Antibody variants against a plasmid stabilization system protein

The target was a plasmid stabilization system protein from Alphaproteobacteria: MTYRIIFSPEAEEDLIGIYRFVSQRSGRDLALGYVQRIEAYCRGFATFPKRGTCRDDLAPNTRLVGFERRVMIAFHIDGDLVVFDRILYGGRSLDRLSDDED

The starting antibody Fv had a heavy chain (HC) and a light chain (LC), each numbered sequentially: VH: QVQLVQSGAEVKKPGASVKVSCKASGYTFTSYWINWVRQAPRQGLEWMGMINPGDGKTRYAQKFKDRVTMTRDTSTSTVYMELSSLRSEDTAVYYCARNGPPSSIDGIKYWGQGTLVTVSS VL: DIVMTQTPLSLSVTPGQPASISCRSSESVNLAGLVDYLYWYLHKPGQPPQLLIYLASNRFSGVPDRFSGSGSGTDFTLKISRVEAEDVGVYYCMQGLFDPQTFGGGTKVEIK

The predicted pose of the binder on its target:
């Protein structure tokens, strides 16, 4: 069975945030490669998605899996969908932004 | 209000160096990259590099890597761009430019007024 | 380096008529299928460049709604639905996904 891969709006924002954080530290090319590997890993869940640790204590039907030590991926399976709920990088807050944003 | 105020026009001879300053105000200086972009006569915009004022890290375009140095002084909220071994084709208006917030625009948003550098014999 | 190719190099437009500018990148500027790091700027003589469109299709604050951006991946378009005298200048696309950030060669827009 092949599952459809869905990124939640929050997970999409998480991926963009990882790109921005890593690019500020290590350059755009390294950041782009890193985000591409994360995205490819997630899309690989189209087959055999029942990976990681069940964490129903955090939210119903939630699974957690790590990627390359610094990324924690939260997802759930809903019928033929694999929904990535969050993609969290090493404790770095992405909400420390400019006060001049309109 | 975000402002980037650049140093005045300069006239230089070939082989000399120029150092252009860009004083930032109206925001947290260390929170945003500052880019340097130039426009030569009858040419388009050309990105030269950028500096992170928080830690002083720089990224330079390959074309300028051997001739450009970008620095900052956090006590005066000022970034500097120094271009060495000047040639006539370095005659241009040089702009400093601040990125927008990473979570939204994440690209160049605010521009200084420009500094004309003329390289002539 | 990522090459940004703009067409046409210049446009001469009757006031009130539409204008369309194409930008093509040598590599996709889309991050992971999510967002296109493509920007449009207007550079008027005697002024610094001004941001019009960010992330392919978002109008920057204060930019008139006659400006719209579209496209994805490698092919992008800036449209001006009705060109006005104040729209004269050189338009640049820029990609912000790869180091170094790179601009297109520019498109000069004039009024006939």
């Amino acid at each position: 069975m092949t599952y459809r891969i869905i990124f939640s709006p929050e997970a999409e924002e998480d991926l963009i945030g990882i790109y921005r954080f890593v690019s500020q530290r290590s350059g755009r090319d390294l950041a782009l490669g890193y985000v591409q590997r994360i995205e490819a890993y997630c899309r690989g869940f189209a087959t055999f998605p029942k990976r990681g640790t069940c964490r129903d204590d955090l939210a119903p039907n939630t699974r957690l899996v790590g990627f390359e030590r610094r990324v924690m991926i939260a997802f759930h399976i809903d019928g033929d969908l694999v929904v990535f709920d969050r993609i969290l990088y090493g404790g770095r807050s992405l909400d420390r932004l400019s006060d001049d944003e309109d | 209000q975000v402002q980037l105020v650049q140093s005045g026009a300069e006239v230089k001879k070939p082989g000399a160096s120029v150092k252009v300053s860009c004083k930032a105000s109206g925001y947290t200086f260390t929170s945003y990259w500052i880019n340097w972009v130039r426009q030569a006569p009858r040419q388009g915009l050309e990105w030269m590099g950028m500096i992170n004022p928080g830690d002083g890290k720089t990224r330079y375009a390959q074309k300028f890597k051997d001739r450009v140095t970008m620095t900052r002084d956090t006590s005066t909220s000022t970034v500097y761009m120094e271009l060495s071994s000047l040639r006539s084709e370095d005659t241009a208006v040089y702009y400093c430019a601040r990125n927008g917030p990473p979570s939204s625009i994440d690209g160049i948003k605010y521009w200084g007024q420009g500094t004309l550098v003329t390289v002539s014999s | 380096d990522i090459v940004m190719t703009q067409t046409p190099l210049s446009l001469s437009v009757t006031p009130g008529q539409p204008a369309s500018i194409s930008c093509r990148s040598s590599e996709s500027v889309n991050l992971a299928g999510l967002v296109d790091y493509l920007y449009w700027y207007l550079h008027k003589p005697g002024q610094p460049p001004q941001l019009l469109i960010y992330l392919a299709s978002n109008r920057f604050s204060g930019v008139p709604d006659r400006f719209s951006g579209s496209g994805s991946g490698t092919d992008f378009t800036l449209k001006i639905s009705r060109v006005e005298a104040e729209d004269v200048g050189v338009y640049y696309c820029m990609q912000g996904l790869f180091d170094p950030q790179t601009f297109g060669g520019g498109t000069k827009v004039e009024i006939k």

All the structures and binding effects here were computed, and only experiments could confirm them.

The first mutant carried HC P101R, in CDR-H3, where the proline rested against target Glu101. With this change in place, predicted binding fell far below that of the starting design, our initial reference. The model found no reliable pose, perhaps because the loop needed proline's rigidity or had no room for arginine.

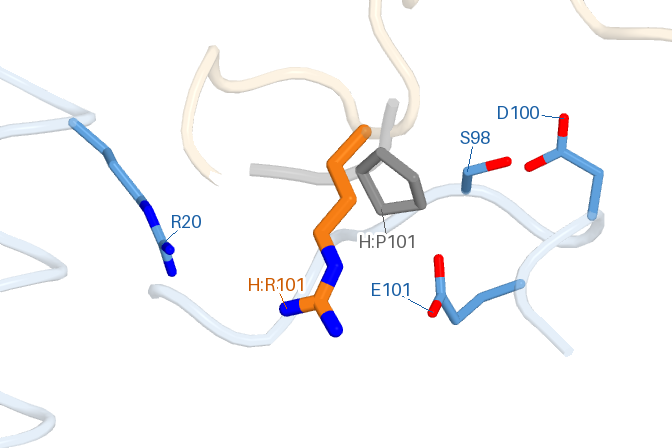
HC P101R laid onto the reference pose near target Arg20, Ser98, Asp100 and Glu101, with the old side chain gray, the new one orange and the target blue. The close-ups each come from a single predicted structure, whose polar contacts are dashed; the description keeps to bonds found in a majority of the models.

Next came HC N99H with LC Q101D. The asparagine grazed target Arg28, and the glutamine lay against it. Together, the changes seemed to hurt predicted binding. The histidine hydrogen-bonded to that arginine and the aspartate formed a salt bridge with it, but the antibody shifted, losing bonds to target Arg20 and packing against target Gln24. Those losses probably outweighed the gains.

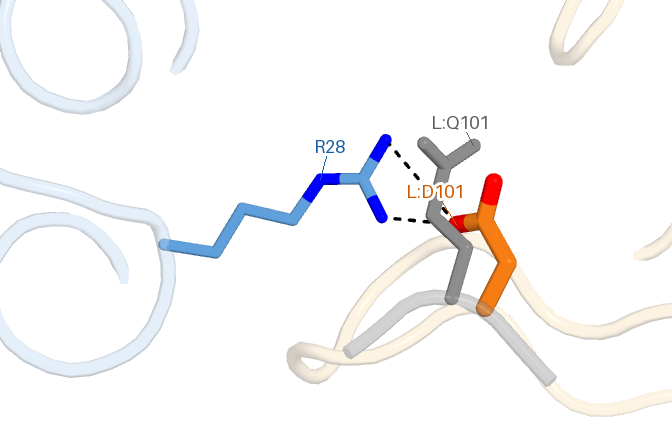
LC Q101D beside target Arg28.

HC P102F replaced the neighboring proline of CDR-H3, which made a backbone hydrogen bond to target Arg20. Introducing phenylalanine was predicted to lower binding sharply. No dependable pose emerged, so we could only suspect crowding or a change in loop shape.

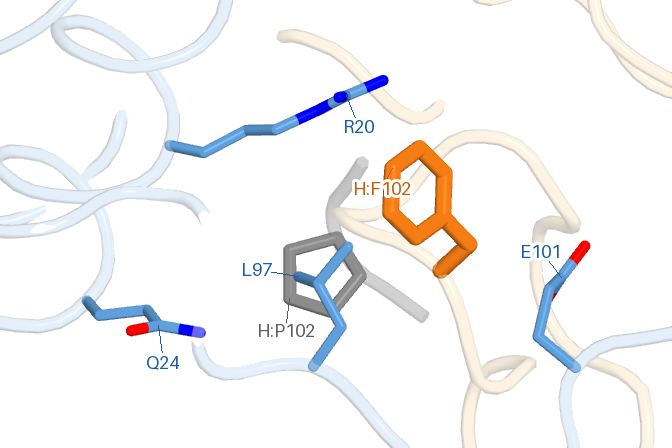
HC P102F laid onto the reference pose near target Arg20, Gln24, Leu97 and Glu101.

One position along, HC S103E changed a serine that also had a backbone hydrogen bond to target Arg20. With glutamate there, the modelled antibody underperformed the reference. Its placement was uncertain, leaving no contacts to explain why.

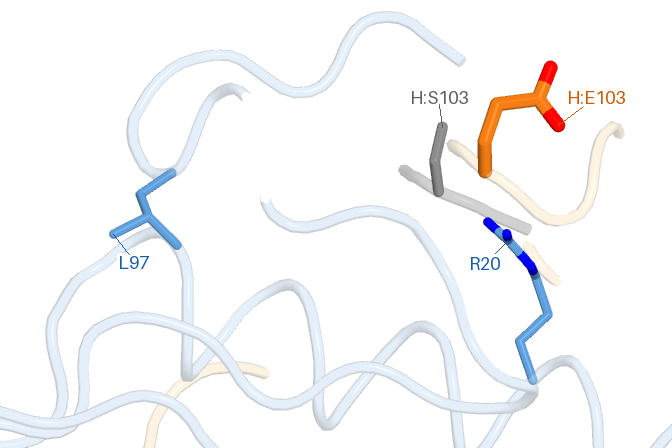
HC S103E with target Arg20 and Leu97.

In CDR-L3, LC F98K and LC Q101L changed residues that leaned on target Leu32 and Arg28, respectively. The pair appeared to help predicted binding, and this mutant became the reference. Both new residues kept those partners, and HC Met50 also met target Arg28, although hydrogen bonds to target Tyr19 and Arg28 were lost. Leucine may have suited the arginine's hydrocarbon stem, but neither change was tested alone.

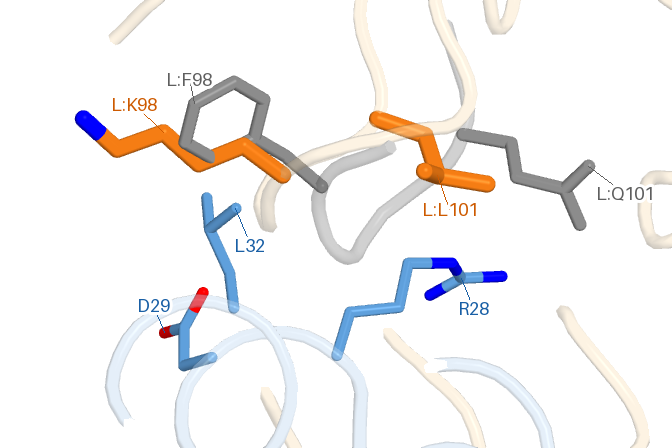
LC F98K and LC Q101L with target Arg28, Asp29 and Leu32.

HC K109D reversed the charge of a CDR-H3 residue that had no lasting contact with the target. Introducing it raised computed binding, and it was carried forward. The aspartate made no steady contact either. Elsewhere, HC Asn35 bonded to target Arg28, HC Pro102 met target Gln24, and HC Trp33 moved its packing from target Gln24 to Ser26, while HC Ser103 lost its bond. The benefit was presumably indirect, perhaps through loop shape.

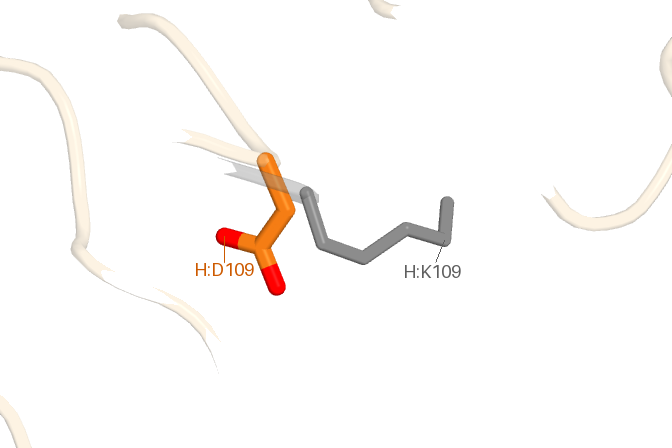
HC K109D, with no target residue close enough to draw.

HC W33L came with LC L97W. The original tryptophan bonded to the backbone of target Gln24 and covered target Ser26 and Gly27; the original leucine touched target Tyr19 and Leu32, with a backbone bond to the tyrosine. With both changes, the antibody was predicted to trail the reference badly. It had no credible pose. Losing one large ring or accommodating another could each have been responsible.

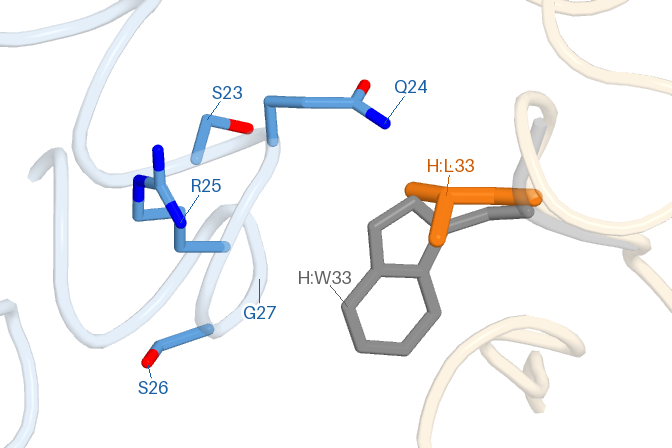
HC W33L laid onto the reference pose beside target Ser23 through Gly27.

HC S31Q lengthened a CDR-H1 residue whose backbone bonded to target Gln24. The change looked neutral for predicted binding and was not kept. The bond survived, plausibly because it did not depend on the side chain.

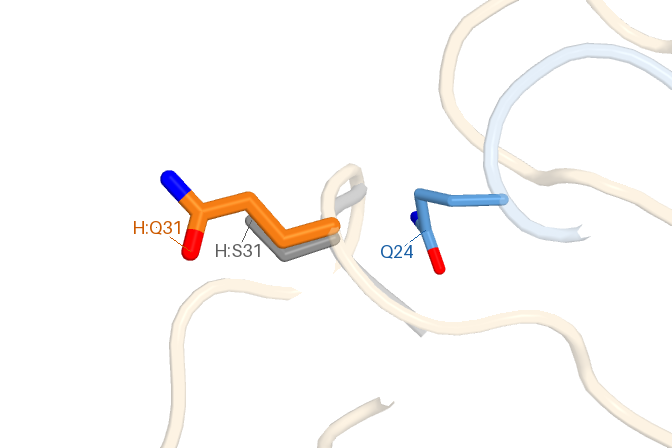
HC S31Q beside target Gln24.

In CDR-L1, LC A32L enlarged an alanine that sat against target Leu15 and Ile16. Introducing leucine was predicted to strengthen binding, and this mutant became the reference. The leucine touched target Leu15, Val35 and Glu39. Fuller coverage of that largely hydrophobic helical surface probably outweighed the loss of packing at target Glu13 and of hydrogen bonds to target Tyr19 and Arg28.

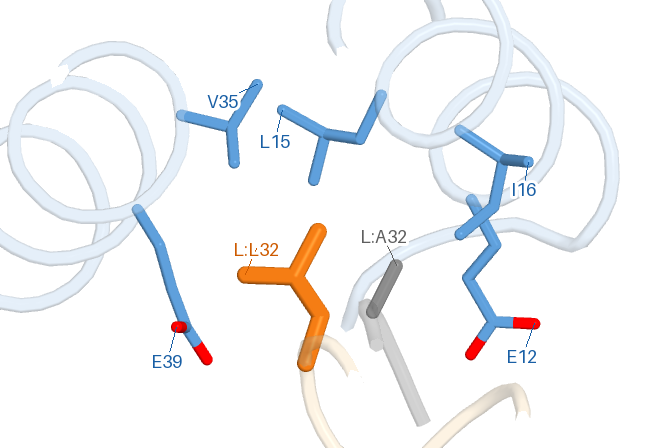
LC A32L among target Glu12, Leu15, Ile16, Val35 and Glu39.

HC Y32L replaced a tyrosine that only brushed target Gln24. With leucine in place, computed binding roughly matched the reference, which stayed unchanged. The contact remained marginal, suggesting that the ring had contributed little.

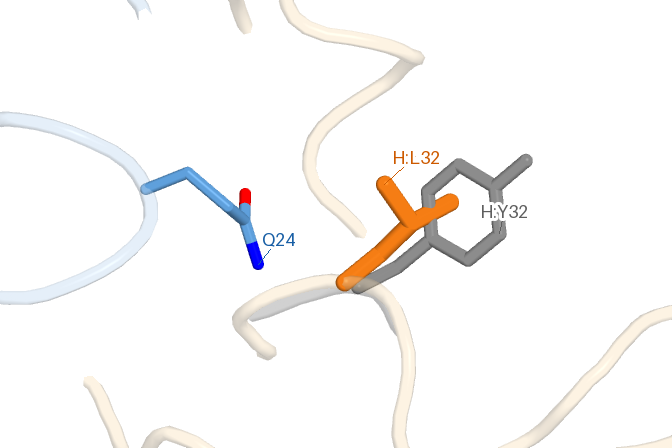
HC Y32L beside target Gln24.

HC S31G removed the side chain from the serine whose backbone bonded to target Gln24. This seemed to make little difference to predicted binding, and serine stayed. Glycine kept the bond, as glutamine had, again pointing to the backbone as the useful part.

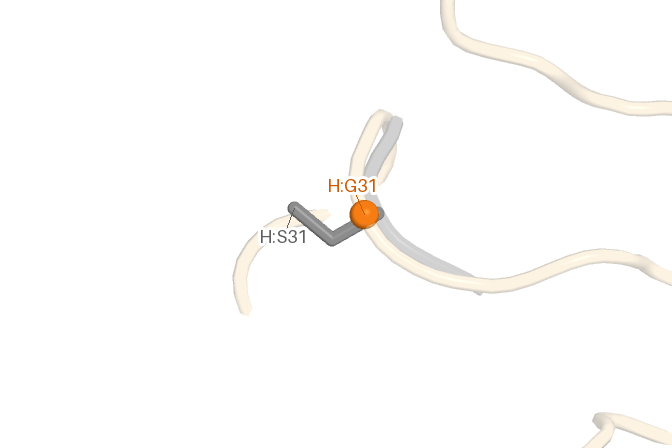
HC S31G, with no target residue near enough to show.

LC D99E extended an aspartate that formed a salt bridge with target Arg28 and, despite their like charges, lay against target Asp29 with a backbone bond. Introducing glutamate lowered predicted binding. It still touched both residues, and new backbone hydrogen bonds appeared, but the salt bridge went, along with packing by HC Trp33 and HC Met50 against target Gly27 and Arg28. The extra carbon may have misplaced the charge.

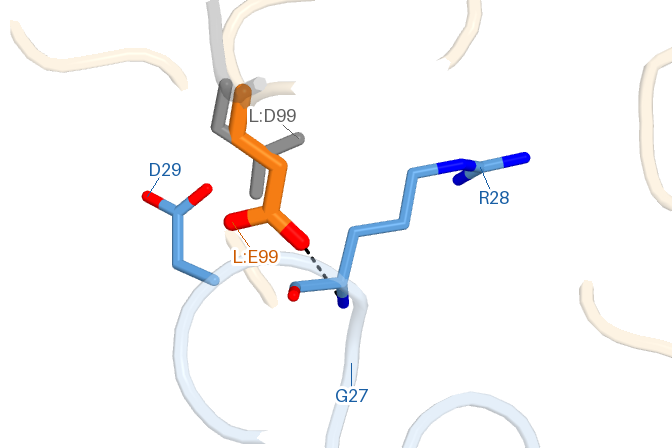
LC D99E with target Gly27, Arg28 and Asp29.

In CDR-H2, HC N52D changed an asparagine that bonded to the backbone of target Gln24. With aspartate there, the modelled antibody was about level with the reference and did not replace it. The position lost steady contact, and CDR-H1 lost bonds to target Gln24. New contacts may have compensated: HC Arg59 reached target Ser23 and Gly27, and HC Asp106 pressed against target Arg20.

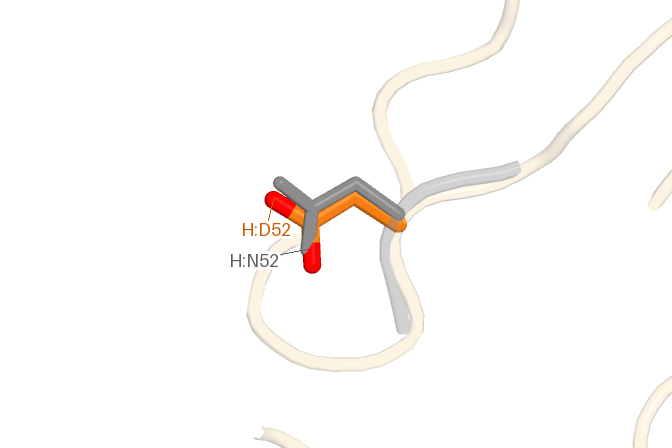
HC N52D, with the reference antibody laid onto the new pose and no target residue close enough to draw.

Another mutant combined LC D99E with LC L101D, changing both the aspartate paired with target Arg28 and the leucine resting against it. The combination appeared to weaken computed binding. The salt bridge passed from LC position 99 to LC Asp101, and the leucine's packing disappeared. Because the glutamate had already hurt alone, the new aspartate's share was unclear.

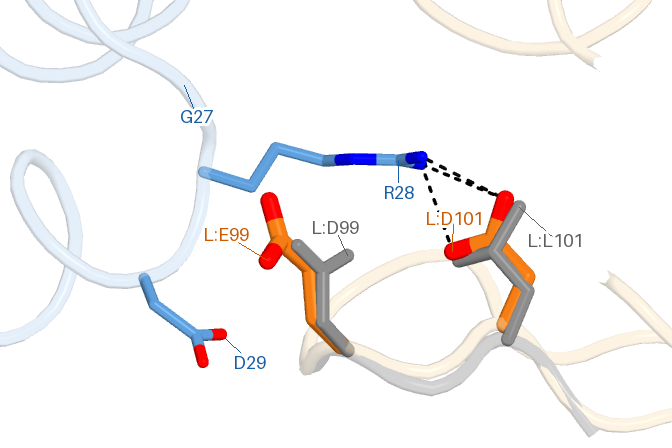
LC D99E and LC L101D with target Gly27, Arg28 and Asp29.

LC L101A shortened that same leucine beside target Arg28. Introducing alanine was predicted to reduce binding. It scarcely reached the arginine, and HC Met50 lost its contact there too. This single change suggested that nonpolar bulk mattered at the position.

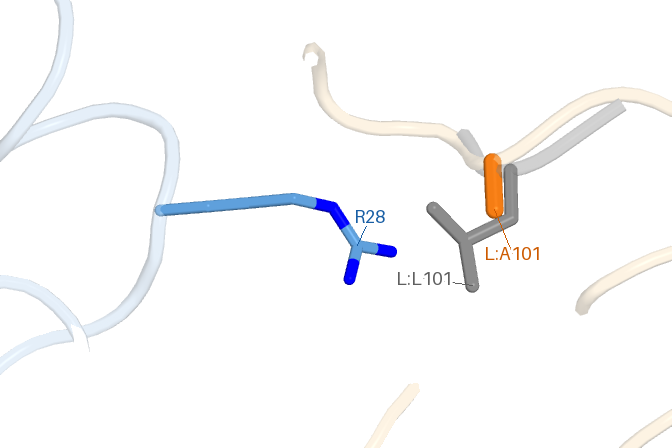
LC L101A beside target Arg28.

LC G96M and LC L101R replaced a glycine that skimmed target Arg28 and the leucine lying against it. With these in place, predicted binding fell short of the reference. Methionine added packing and a backbone bond to target Arg28, but LC Arg101 put another positive charge beside it, and CDR-H1 lost contacts with target Gln24, Ser26 and Gly27. Repulsion was a plausible cause, despite a new salt bridge from HC Asp106, though methionine could also have contributed.

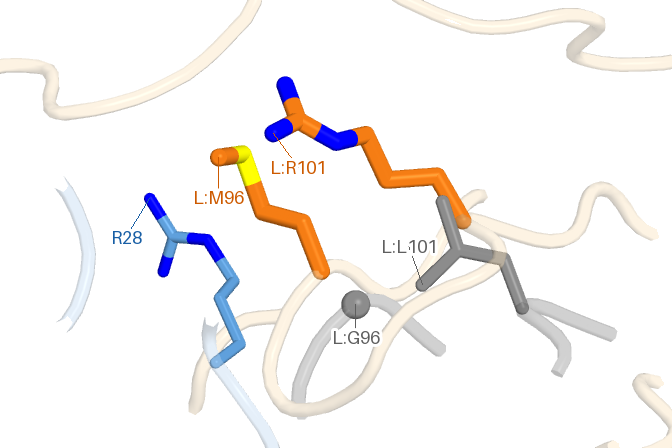
LC G96M and LC L101R around target Arg28.

The best design overall therefore carried HC K109D with LC A32L, F98K and Q101L. It had a confidently modelled interface and was predicted to bind far better than the start. Its sequence was: VH: QVQLVQSGAEVKKPGASVKVSCKASGYTFTSYWINWVRQAPRQGLEWMGMINPGDGKTRYAQKFKDRVTMTRDTSTSTVYMELSSLRSEDTAVYYCARNGPPSSIDGIDYWGQGTLVTVSS VL: DIVMTQTPLSLSVTPGQPASISCRSSESVNLLGLVDYLYWYLHKPGQPPQLLIYLASNRFSGVPDRFSGSGSGTDFTLKISRVEAEDVGVYYCMQGLKDPLTFGGGTKVEIK

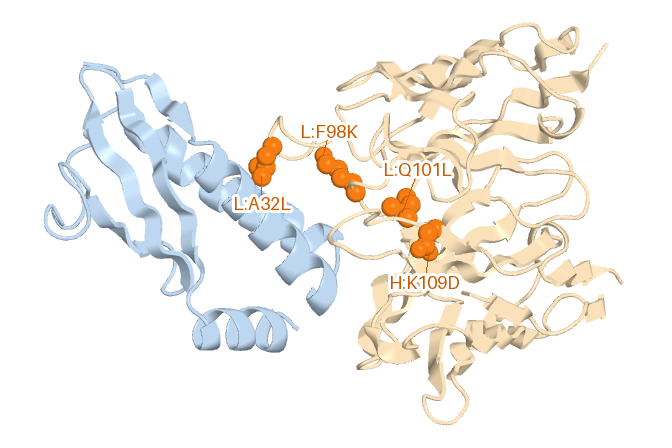
The final complex, with the target pale blue, the antibody pale orange and side chains that differ from the start as orange spheres.

So what did this target want? On its helical surface, the predictions favored hydrophobic side chains: LC Leu32 against target Leu15 and Val35, alongside the unvaried LC Leu31, Leu34, Val35 and Tyr37 around target Ile16 and Tyr19. At target Arg28, they favored nonpolar packing from LC Leu101 and HC Met50, with a salt bridge from the short LC Asp99. Away from the contacts, they preferred aspartate to lysine at HC position 109.

The predictions also favored preserving HC Pro101, Pro102 and Ser103, in the loop where HC Asp106 paired with target Arg20. HC Trp33 and LC Leu97 seemed worth keeping, though they were only changed together, while HC positions 31 and 32 were tolerant. The changes to avoid were bulky replacements for those prolines, a longer acid at LC position 99, and a small side chain at LC position 101, where charged residues also fared poorly in paired changes.